# Fitting a minibinder to a Flavobacterium response regulator

This site asks a binder to satisfy several kinds of chemistry at once: a helix mixing polar and aromatic side chains, a strand whose backbone offers hydrogen bonds, and scattered acidic groups. Covering polar atoms costs them their water, so close packing has to come with suitable partners.

The target, a response regulator from Flavobacterium: MEILLIDDDQDDVEIFIDALDQVGENFMICSSVDSISALHQLSFSNKLPDVIFLDINMPRMDGYEFIKEVKNIERLKDLDIILISNPPEELVIPKISHYQKVRYLAKPASYDSLKNSLSRLLDQS

The starting binder, with three helices and a tail-like loop: QEREEIERLYEEFSRVFDIQDKIRNGEITREEYKELFSKAIDEAKKIAKEVGSPEAEEYLKVLEIMKDNPMIYYIRRKQ

Predicted complex (target, then binder):
Amino acid sequence: MEILLIDDDQDDVEIFIDALDQVGENFMICSSVDSISALHQLSFSNKLPDVIFLDINMPRMDGYEFIKEVKNIERLKDLDIILISNPPEELVIPKISHYQKVRYLAKPASYDSLKNSLSRLLDQS
Amino acid sequence: QEREEIERLYEEFSRVFDIQDKIRNGEITREEYKELFSKAIDEAKKIAKEVGSPEAEEYLKVLEIMKDNPMIYYIRRKQ
């Protein structure tokens, strides 16, 4: 399974990778700190990730705009995207519920909760 | 004609992404990937400058962002 993390905070990326290492052993993980760079690299890539974990708050192109762009590109529209951010689900779901294959994870309060959430999300893939 | 020049830009982008397959397969290190990626972006920038169209100018902006923000690959080892 190939996982792409899009988050401009390198500390968050490192915590996420460490949690993924605890959840499974067969993940190929790559990260991008910039959503515009990630979008263009996906558009021309020969191989696509199996799932994208995506932060909302990023400079230049936020997570909502990234989803909009991805879903407008025929080759990319079926990518599995999980938004992960701080707002409660009730504030986020109305903005994404009309897209297929877009889910939301409110950032868990503890590292153990993060591992449990990732284990559930990825075991169903 | 302009379409032909844009197609050459896309061919150079394709070379950038062949390097991604090499790091995925463990054929090159992160340092080698970073250097090869930077060189491939510089070649794409050279072609975009030669084309000089408004579309090529937009690609130059994107290419700068990509050069400054390459993807980072985390290769897991079981030893």

All structures and binding effects here are computed from a model of the interface, and none is measured. Each design is compared with the baseline, the best design so far. Mutations are always in the binder, and target residues are labelled as such.

## Ile65 to Val, Tyr73 to Lys

Ile65, in helix 3, packs on target Ile36 and Ser37; Tyr73, in the tail, lies on target Cys30. Claim: this variant is a better predicted binder than the baseline. Agree or disagree?

Result: Disagree; it is predicted to bind far worse. The model finds no reliable placement, so there are no contacts to read and neither mutation can be singled out.

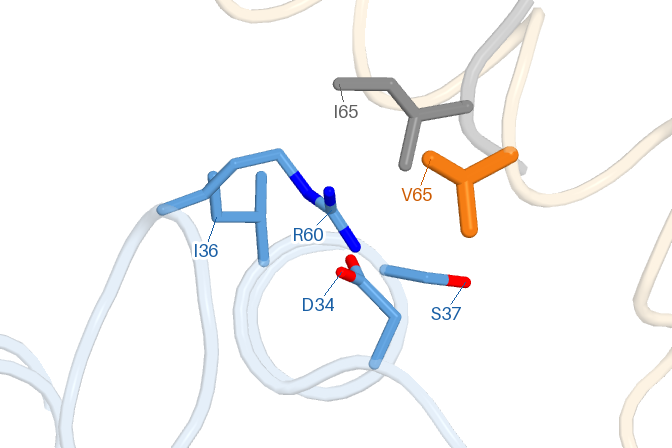
Ile65 to Val near target Ile36 and Ser37, with the old side chain gray, the new one orange and target residues blue. The close-ups each come from a single predicted structure, whose polar contacts are dashed; the text follows the consensus of the predictions, so the two can differ.

## Tyr74 to Phe, Arg76 to Thr

In the tail, Tyr74 hydrogen-bonds to target Gln10 and packs on target Ile17 and Ile29, while Arg76 forms a salt bridge with target Asp21. Do these mutations improve predicted complementarity?

Result: No, predicted binding is about unchanged, and the baseline stays. Phe74 keeps target Ile17 and backbone pairing with target Ile29. Thr76 bonds to the backbone of target Gly24, Asn26 and Phe27, perhaps offsetting the lost salt bridge and hydroxyl bond.

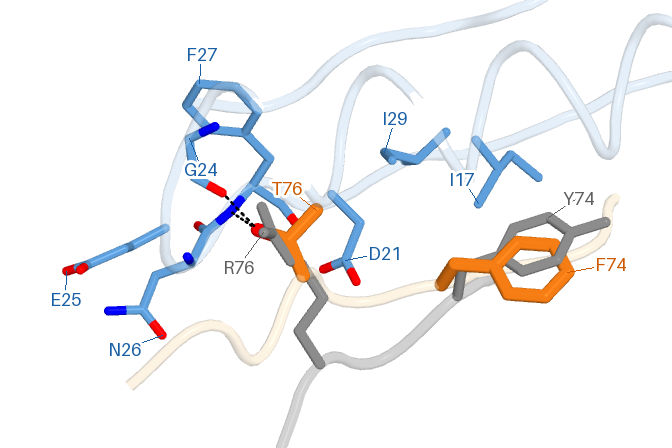
Tyr74 to Phe and Arg76 to Thr near target Ile17, Asp21 and Phe27.

## Met71 to Ile

Met71, early in the tail, touches target Leu4, Ala38 and Gln41. Could isoleucine give a tighter modelled hold?

Result: Yes, the modelled hold is tighter, and Ile71 enters the baseline. It packs on target Cys30 and Gln41, and its backbone hydrogen-bonds to that glutamine. A stiffer, branched side chain may favor the extended shape that suits pairing with the target's strand.

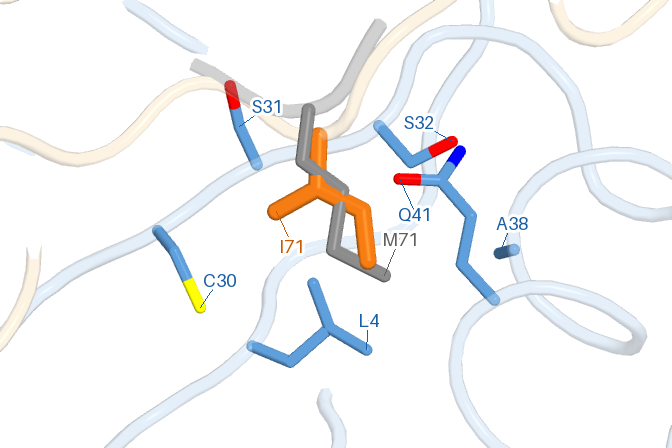
Met71 to Ile near target Leu4, Cys30 and Gln41.

## Phe13 to Ile, Ile65 to Thr

Phe13, in helix 1, rests on target Phe44, and Ile65 on target Ile36. Claim: this variant is predicted to bind better. Agree or disagree?

Result: Agree, and both mutations carry forward. Ile13 still meets target Phe44, while Thr65 contacts target Ile36, Ser37 and His40. Threonine plausibly suits that partly polar patch, though either mutation could supply the gain.

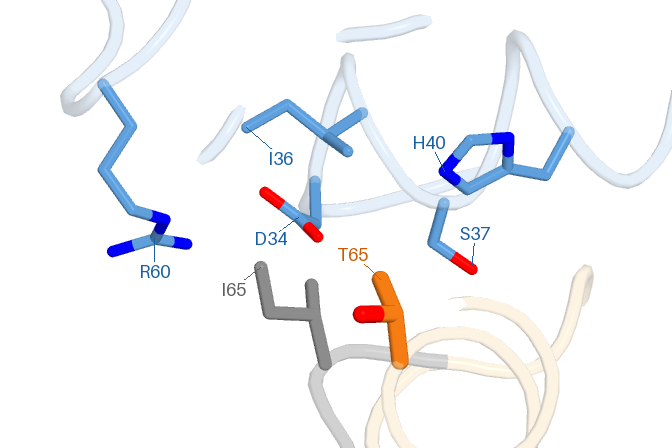
Ile65 to Thr near target Ile36, Ser37 and His40.

## Ile72 to Thr

Ile72, in the tail, pairs with target Ser31 backbone to backbone. Does threonine improve modelled complementarity?

Result: No, predicted binding worsens sharply. The pairing survives, although Ile13 leaves target Phe44 and Ile71 loses its bond to target Gln41. Any effect seems indirect, and the contacts do not explain its size.

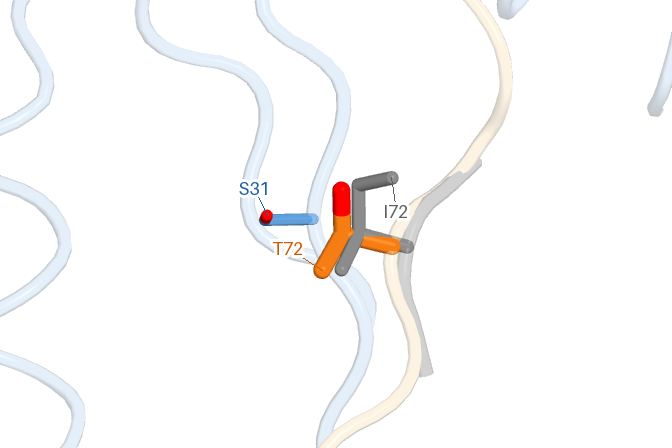
Ile72 to Thr beside target Ser31.

## Asn69 to His, Arg76 to Lys

Asn69, just past helix 3, touches target Asp34 and bonds through its backbone to target Ser37 and Gln41. Arg76 pairs with target Asp21. Could these mutations tighten the predicted hold?

Result: No, the predicted hold is looser. His69 adds target Val33 but drops the bond to target Gln41. Lys76 reaches the backbone of target Gly24 without forming the salt bridge. Those losses may outweigh the gains in this setting.

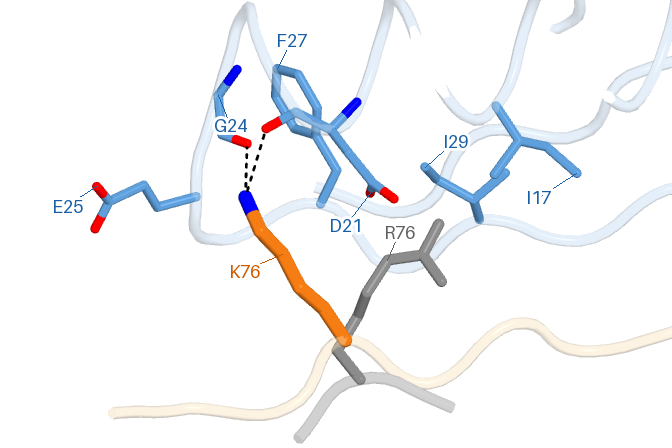
Arg76 to Lys near target Asp21, Gly24 and Glu25.

## Phe17 to Met, Tyr59 to Leu, Tyr73 to Leu, Tyr74 to Phe

Phe17, in helix 1, covers target Gln41, Phe44 and Ser45; Tyr59, in helix 3, also meets target Phe44. Tyr73 touches target Cys30, and Tyr74 bonds to target Ser31. Claim: predicted binding improves. Agree or disagree?

Result: Disagree; it is predicted to be much worse. Met17 and Leu73 keep their partners, but Leu59 only grazes target Phe44 and Phe74 loses the serine bond. Reduced aromatic packing may contribute, though no mutation is isolated.

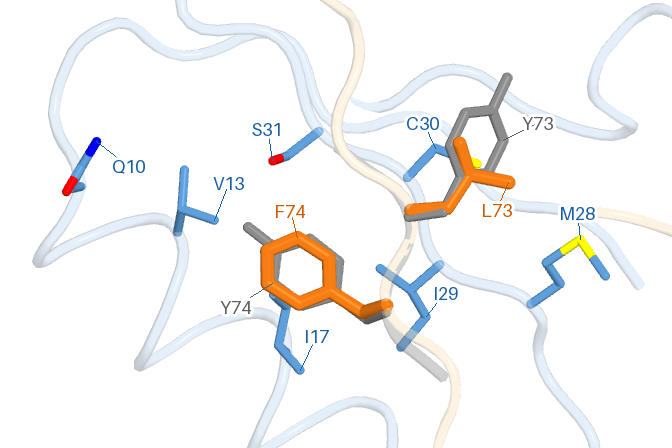
Tyr73 to Leu and Tyr74 to Phe near target Ile17, Cys30 and Ser31.

## Ile72 to Thr, Arg76 to Lys

Ile72 pairs with the backbone of target Ser31, and Arg76 with the charge of target Asp21. Does changing both improve predicted complementarity?

Result: No, predicted binding falls steeply. The backbone pairing persists, the salt bridge disappears, and Ile13 again leaves target Phe44. Thr72 alone causes a large drop on this baseline, so lysine need not be responsible.

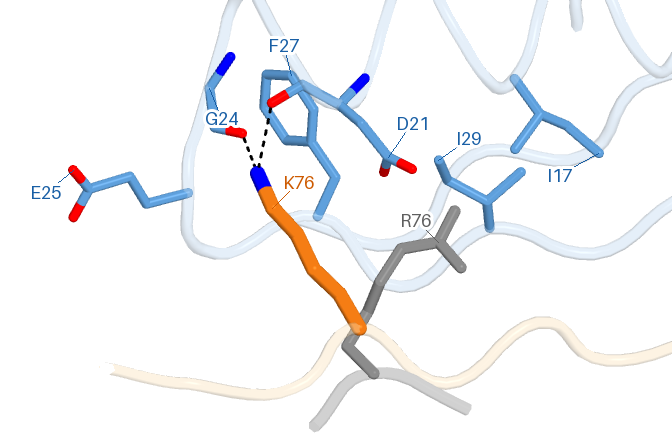
Arg76 to Lys near target Asp21 and Glu25.

## Phe17 to Met, Gln20 to Asp, Ser38 to Glu, Ile47 to Val

In helix 1, Phe17 packs around target Phe44 and Gln20 hydrogen-bonds to target Gln41 and Ser45. Ser38 and Ile47, in helix 2, have no lasting target partners. Could this set tighten the modelled hold?

Result: No, the modelled hold loosens. Met17 misses target Gln41, Asp20 scarcely reaches it, and the helix 2 positions remain uninvolved. Aspartate may be too short to replace glutamine's hydrogen bonds.

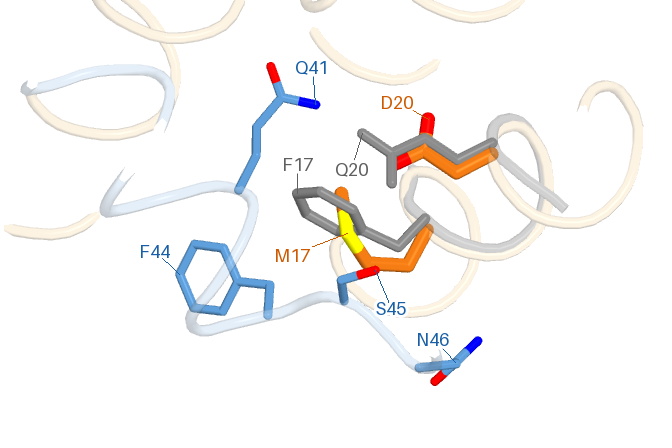
Phe17 to Met and Gln20 to Asp near target Gln41, Phe44 and Ser45.

## Phe17 to Tyr, Asp18 to Asn, Thr65 to Arg, Tyr74 to Leu

Phe17 spans target Gln41, Phe44 and Ser45, while neighboring Asp18 brushes target Asn46. Thr65 sits against target Ile36, Ser37 and His40; Tyr74 spans target Ile17 and Ile29 through Ser31. Claim: this is a better predicted binder. Agree or disagree?

Result: Disagree; it is predicted to bind far worse. Tyr17 loses target Ser45, Asn18 has no steady partner, and Leu74 loses target Cys30 and Ser31. Arg65 gains a salt bridge with target Asp34 but approaches target Arg60, where repulsion could offset it.

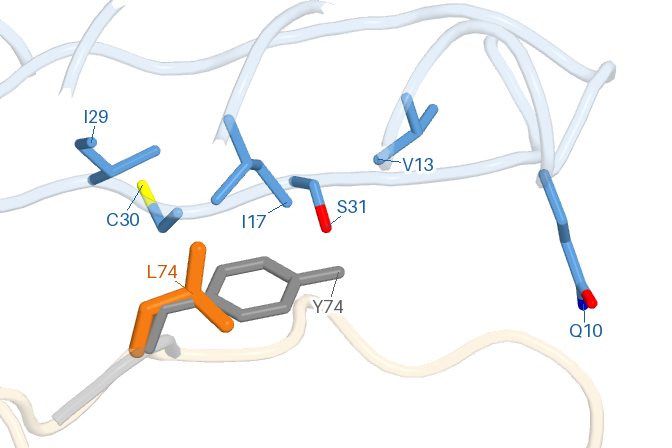
Tyr74 to Leu near target Ile17, Ile29 and Ser31.

## Tyr74 to Val, Arg76 to Gln

Tyr74 lies along the target's strand, and Arg76 forms its salt bridge with target Asp21. Do these mutations improve computed complementarity?

Result: No, computed binding worsens. Gln76 hydrogen-bonds to target Asp21 and nearby backbone. Val74 keeps target Ile17 and Ile29 but loses target Cys30 and Ser31. Since an earlier design tolerates losing the salt bridge, the missing ring is the likelier cost.

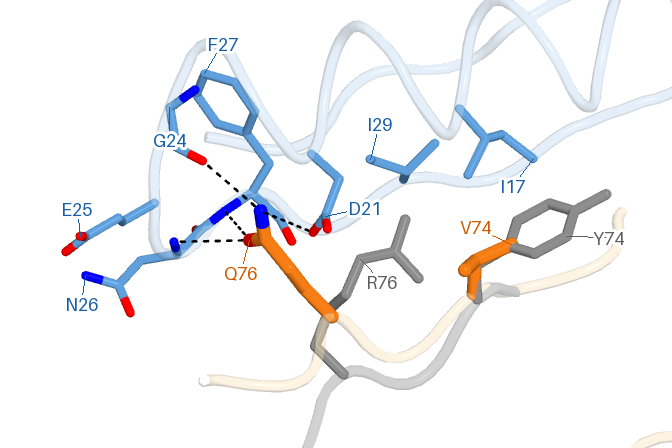
Tyr74 to Val and Arg76 to Gln near target Ile17, Asp21 and Ile29.

## Phe17 to Leu

Phe17 covers target Gln41, Phe44 and Ser45. Could leucine give a tighter predicted hold?

Result: No, the predicted hold is looser. Leu17 touches only target Phe44, suggesting that this position needs reach as well as hydrophobicity.

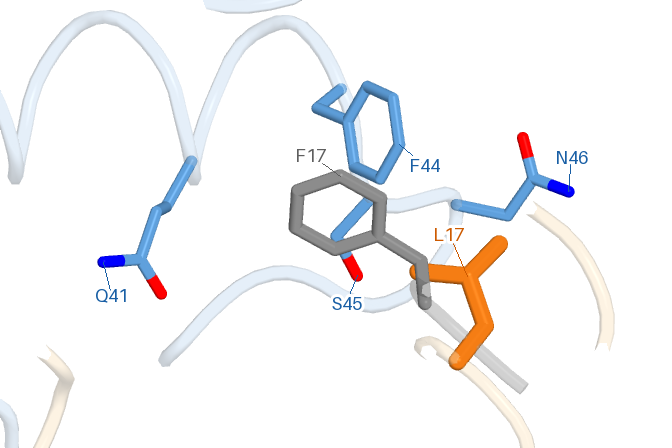
Phe17 to Leu near target Gln41, Phe44 and Ser45.

## Ile72 to Val, Tyr73 to Met

Ile72 pairs with target Ser31, and Tyr73 rests on target Cys30. Claim: this variant is expected to bind better. Agree or disagree?

Result: Disagree; it is expected to bind much worse, and its position on the target is uncertain. Every design so far lacking a ring at 73 fares badly, though each carries other mutations.

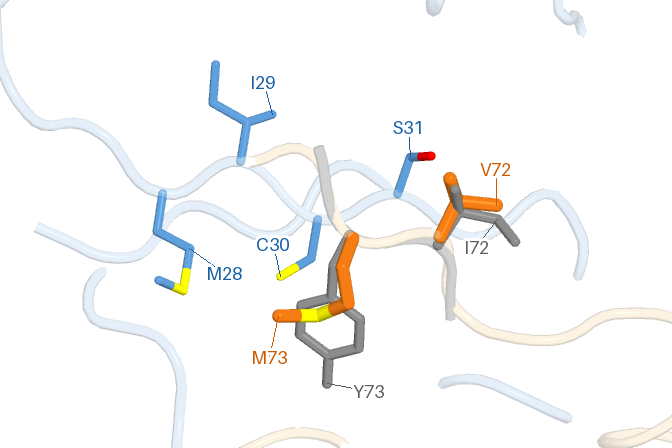
Ile72 to Val and Tyr73 to Met near target Cys30 and Ser31.

## Phe17 to Met, Ile75 to Pro

Phe17 contacts target Gln41, Phe44 and Ser45; Ile75, in the tail, has no consistent target contact. Does this pair improve predicted complementarity?

Result: Yes, predicted binding improves, and both join the baseline. Met17 retains phenylalanine's partners, while Pro75 stays off the target. Proline may stiffen the tail, but the contacts do not show which mutation helps.

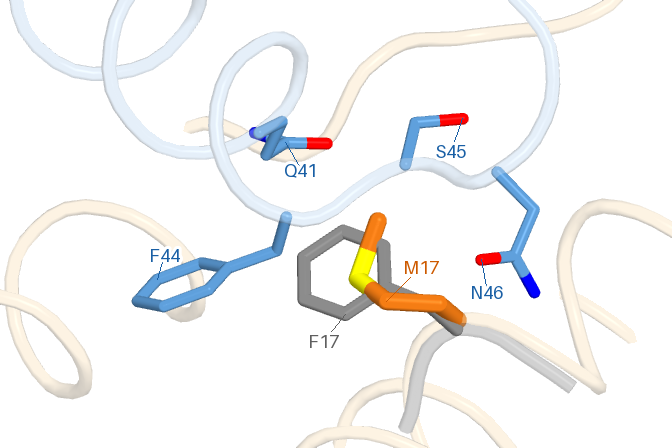
Phe17 to Met near target Gln41, Phe44 and Ser45.

## Tyr74 to Arg

Tyr74 hydrogen-bonds to target Gln10 and Ser31 and packs on target Ile17 and the strand. Could arginine tighten the modelled hold?

Result: No, the modelled hold loosens. Arg74 gains a salt bridge with target Glu14 and keeps target Ile17 and the backbone pairing, but gives up the strand packing and side-chain hydrogen bonds. The charge apparently cannot repay that loss.

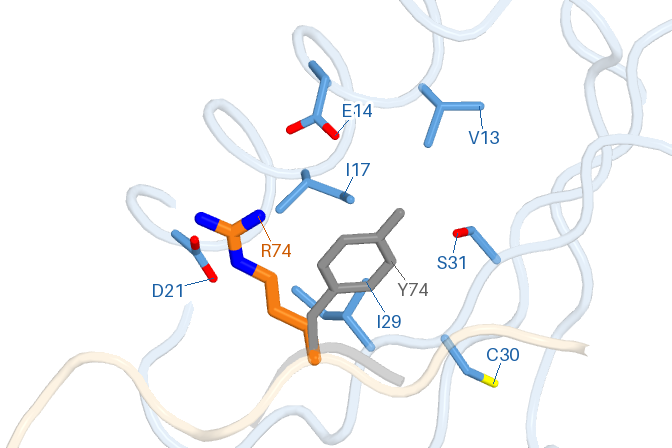
Tyr74 to Arg near target Glu14, Ile17 and Ile29.

## Val62 to Lys, Ile72 to Thr

Val62, in helix 3, touches target His40 and Phe44; Ile72 pairs with target Ser31. Claim: predicted binding improves. Agree or disagree?

Result: Disagree; it is predicted to be about equal, so the baseline stays. Both positions keep their partners, and Thr65 gains a hydrogen bond to target His40. Lys62 may offset Thr72, or this baseline may simply tolerate threonine better.

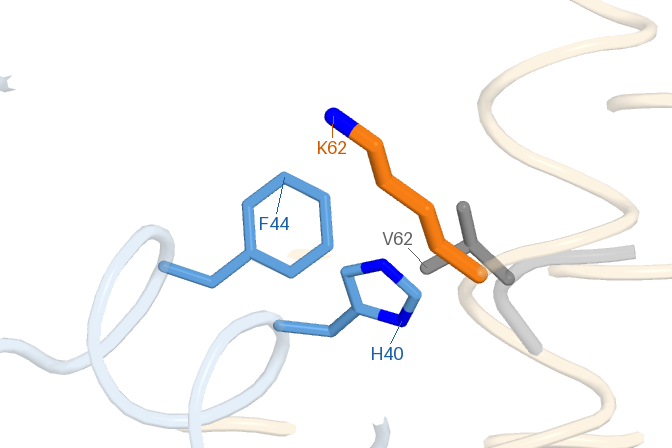
Val62 to Lys near target His40 and Phe44.

## Ile13 to Thr, Ile72 to Tyr

Ile13 packs on target Phe44, and Ile72 bonds to the backbone of target Ser31. Do these mutations improve modelled complementarity?

Result: No, predicted binding worsens greatly. Both contacts persist, but Val62 leaves target Phe44 and Thr65 loses its backbone bond to target Ser37. Polar threonine may suit the target's ring poorly, though the contacts do not settle the cause.

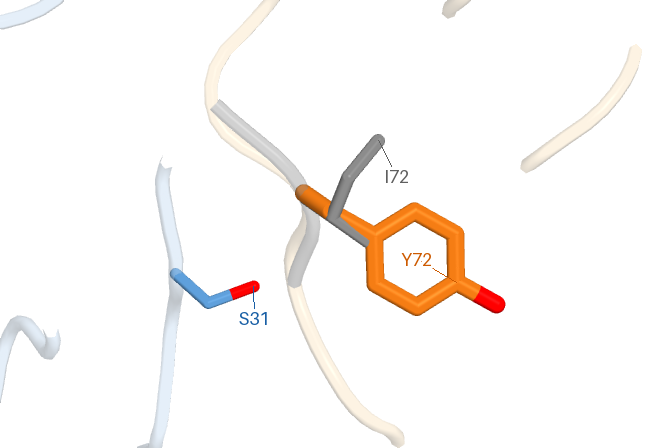
Ile72 to Tyr beside target Ser31.

## Ile13 to Gly, Gln20 to Val, Arg24 to Phe, Pro70 to Tyr

Along helix 1, Ile13 meets target Phe44, Gln20 bonds to target Gln41, and Arg24 forms a salt bridge with target Glu2. Pro70, in the tail, skims target Ser31 and Gln41. Could this set tighten the predicted hold?

Result: No, the predicted hold is far looser, with no dependable binding arrangement. Stripping helix 1 of polar partners while adding helix-weakening glycine is a plausible cause.

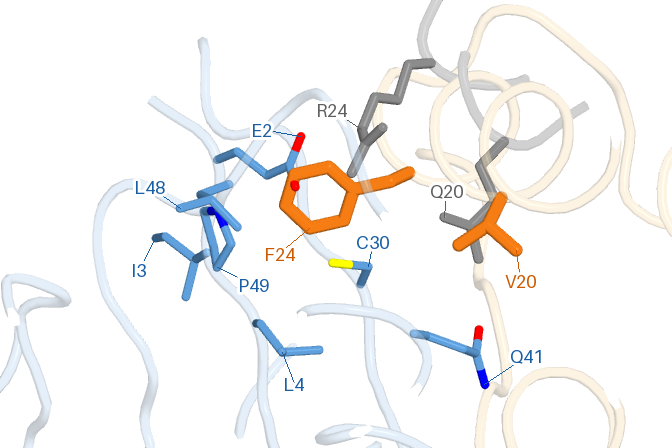
Gln20 to Val and Arg24 to Phe, laid onto the earlier design's pose, near target Glu2 and Gln41.

## Val62 to Lys, Asn69 to His, Tyr73 to Phe, Arg76 to Lys

Val62 touches target His40 and Phe44, Asn69 target Val33 and Asp34, and Tyr73 target Cys30. In this baseline, Arg76 merely brushes target Glu25. Claim: this variant is a better predicted binder. Agree or disagree?

Result: Agree, and it becomes the baseline. Lys62 and Phe73 keep their partners, and His69 keeps backbone bonds to target Ser37 and Gln41. Lys76 forms a salt bridge with target Asp21 and bonds to the backbone of target Gly24 and Glu25. His69 with Lys76 is unfavorable in an earlier design, so context seems to matter, and no single mutation earns the credit.

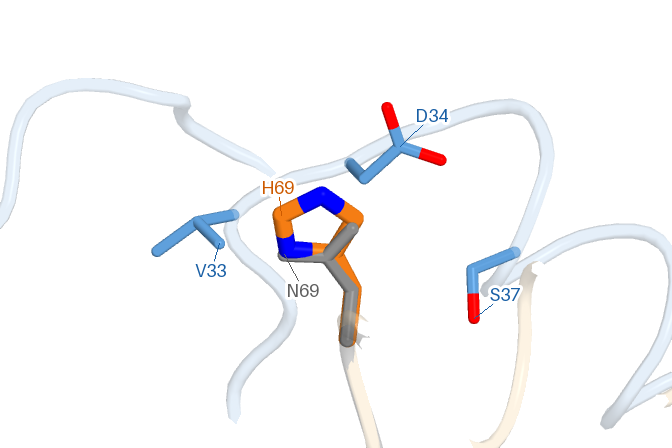
Asn69 to His near target Val33, Asp34 and Ser37.

## The overall best design

That last design has a confidently modelled interface and is predicted to bind far better than the start.

Its sequence: QEREEIERLYEEISRVMDIQDKIRNGEITREEYKELFSKAIDEAKKIAKEVGSPEAEEYLKKLETMKDHPIIFYPKRKQ

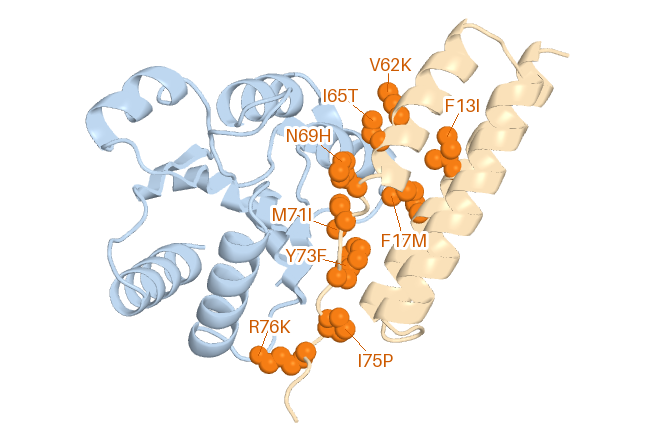
The final complex, with the target pale blue, the binder pale orange and side chains that differ from the start as orange spheres.

## What this target wants

Around target Phe44, the predictions favor nonpolar packing from binder positions 13, 17, 59, 62 and 66. Position 17 suits the reach of methionine or phenylalanine, and lysine's hydrocarbon stem serves at 62. Polar partners border this patch: Gln20 for target Gln41, Arg24 for target Glu2, and Thr65 for target Ser37 and His40.

Along the target's strand, the predictions favor backbone pairing through binder positions 72 and 74, with isoleucine at 71 and 72 and aromatic rings at 73 and 74. Position 76 can use target Asp21 or nearby backbone, depending on context.

They argue against leucine at 17, losing the ring at 74, and, less cleanly, shortening Gln20 or removing the ring at 73. Replacing Ile72 is usually costly even when its backbone bond survives, and a new salt bridge is no assured substitute for packing.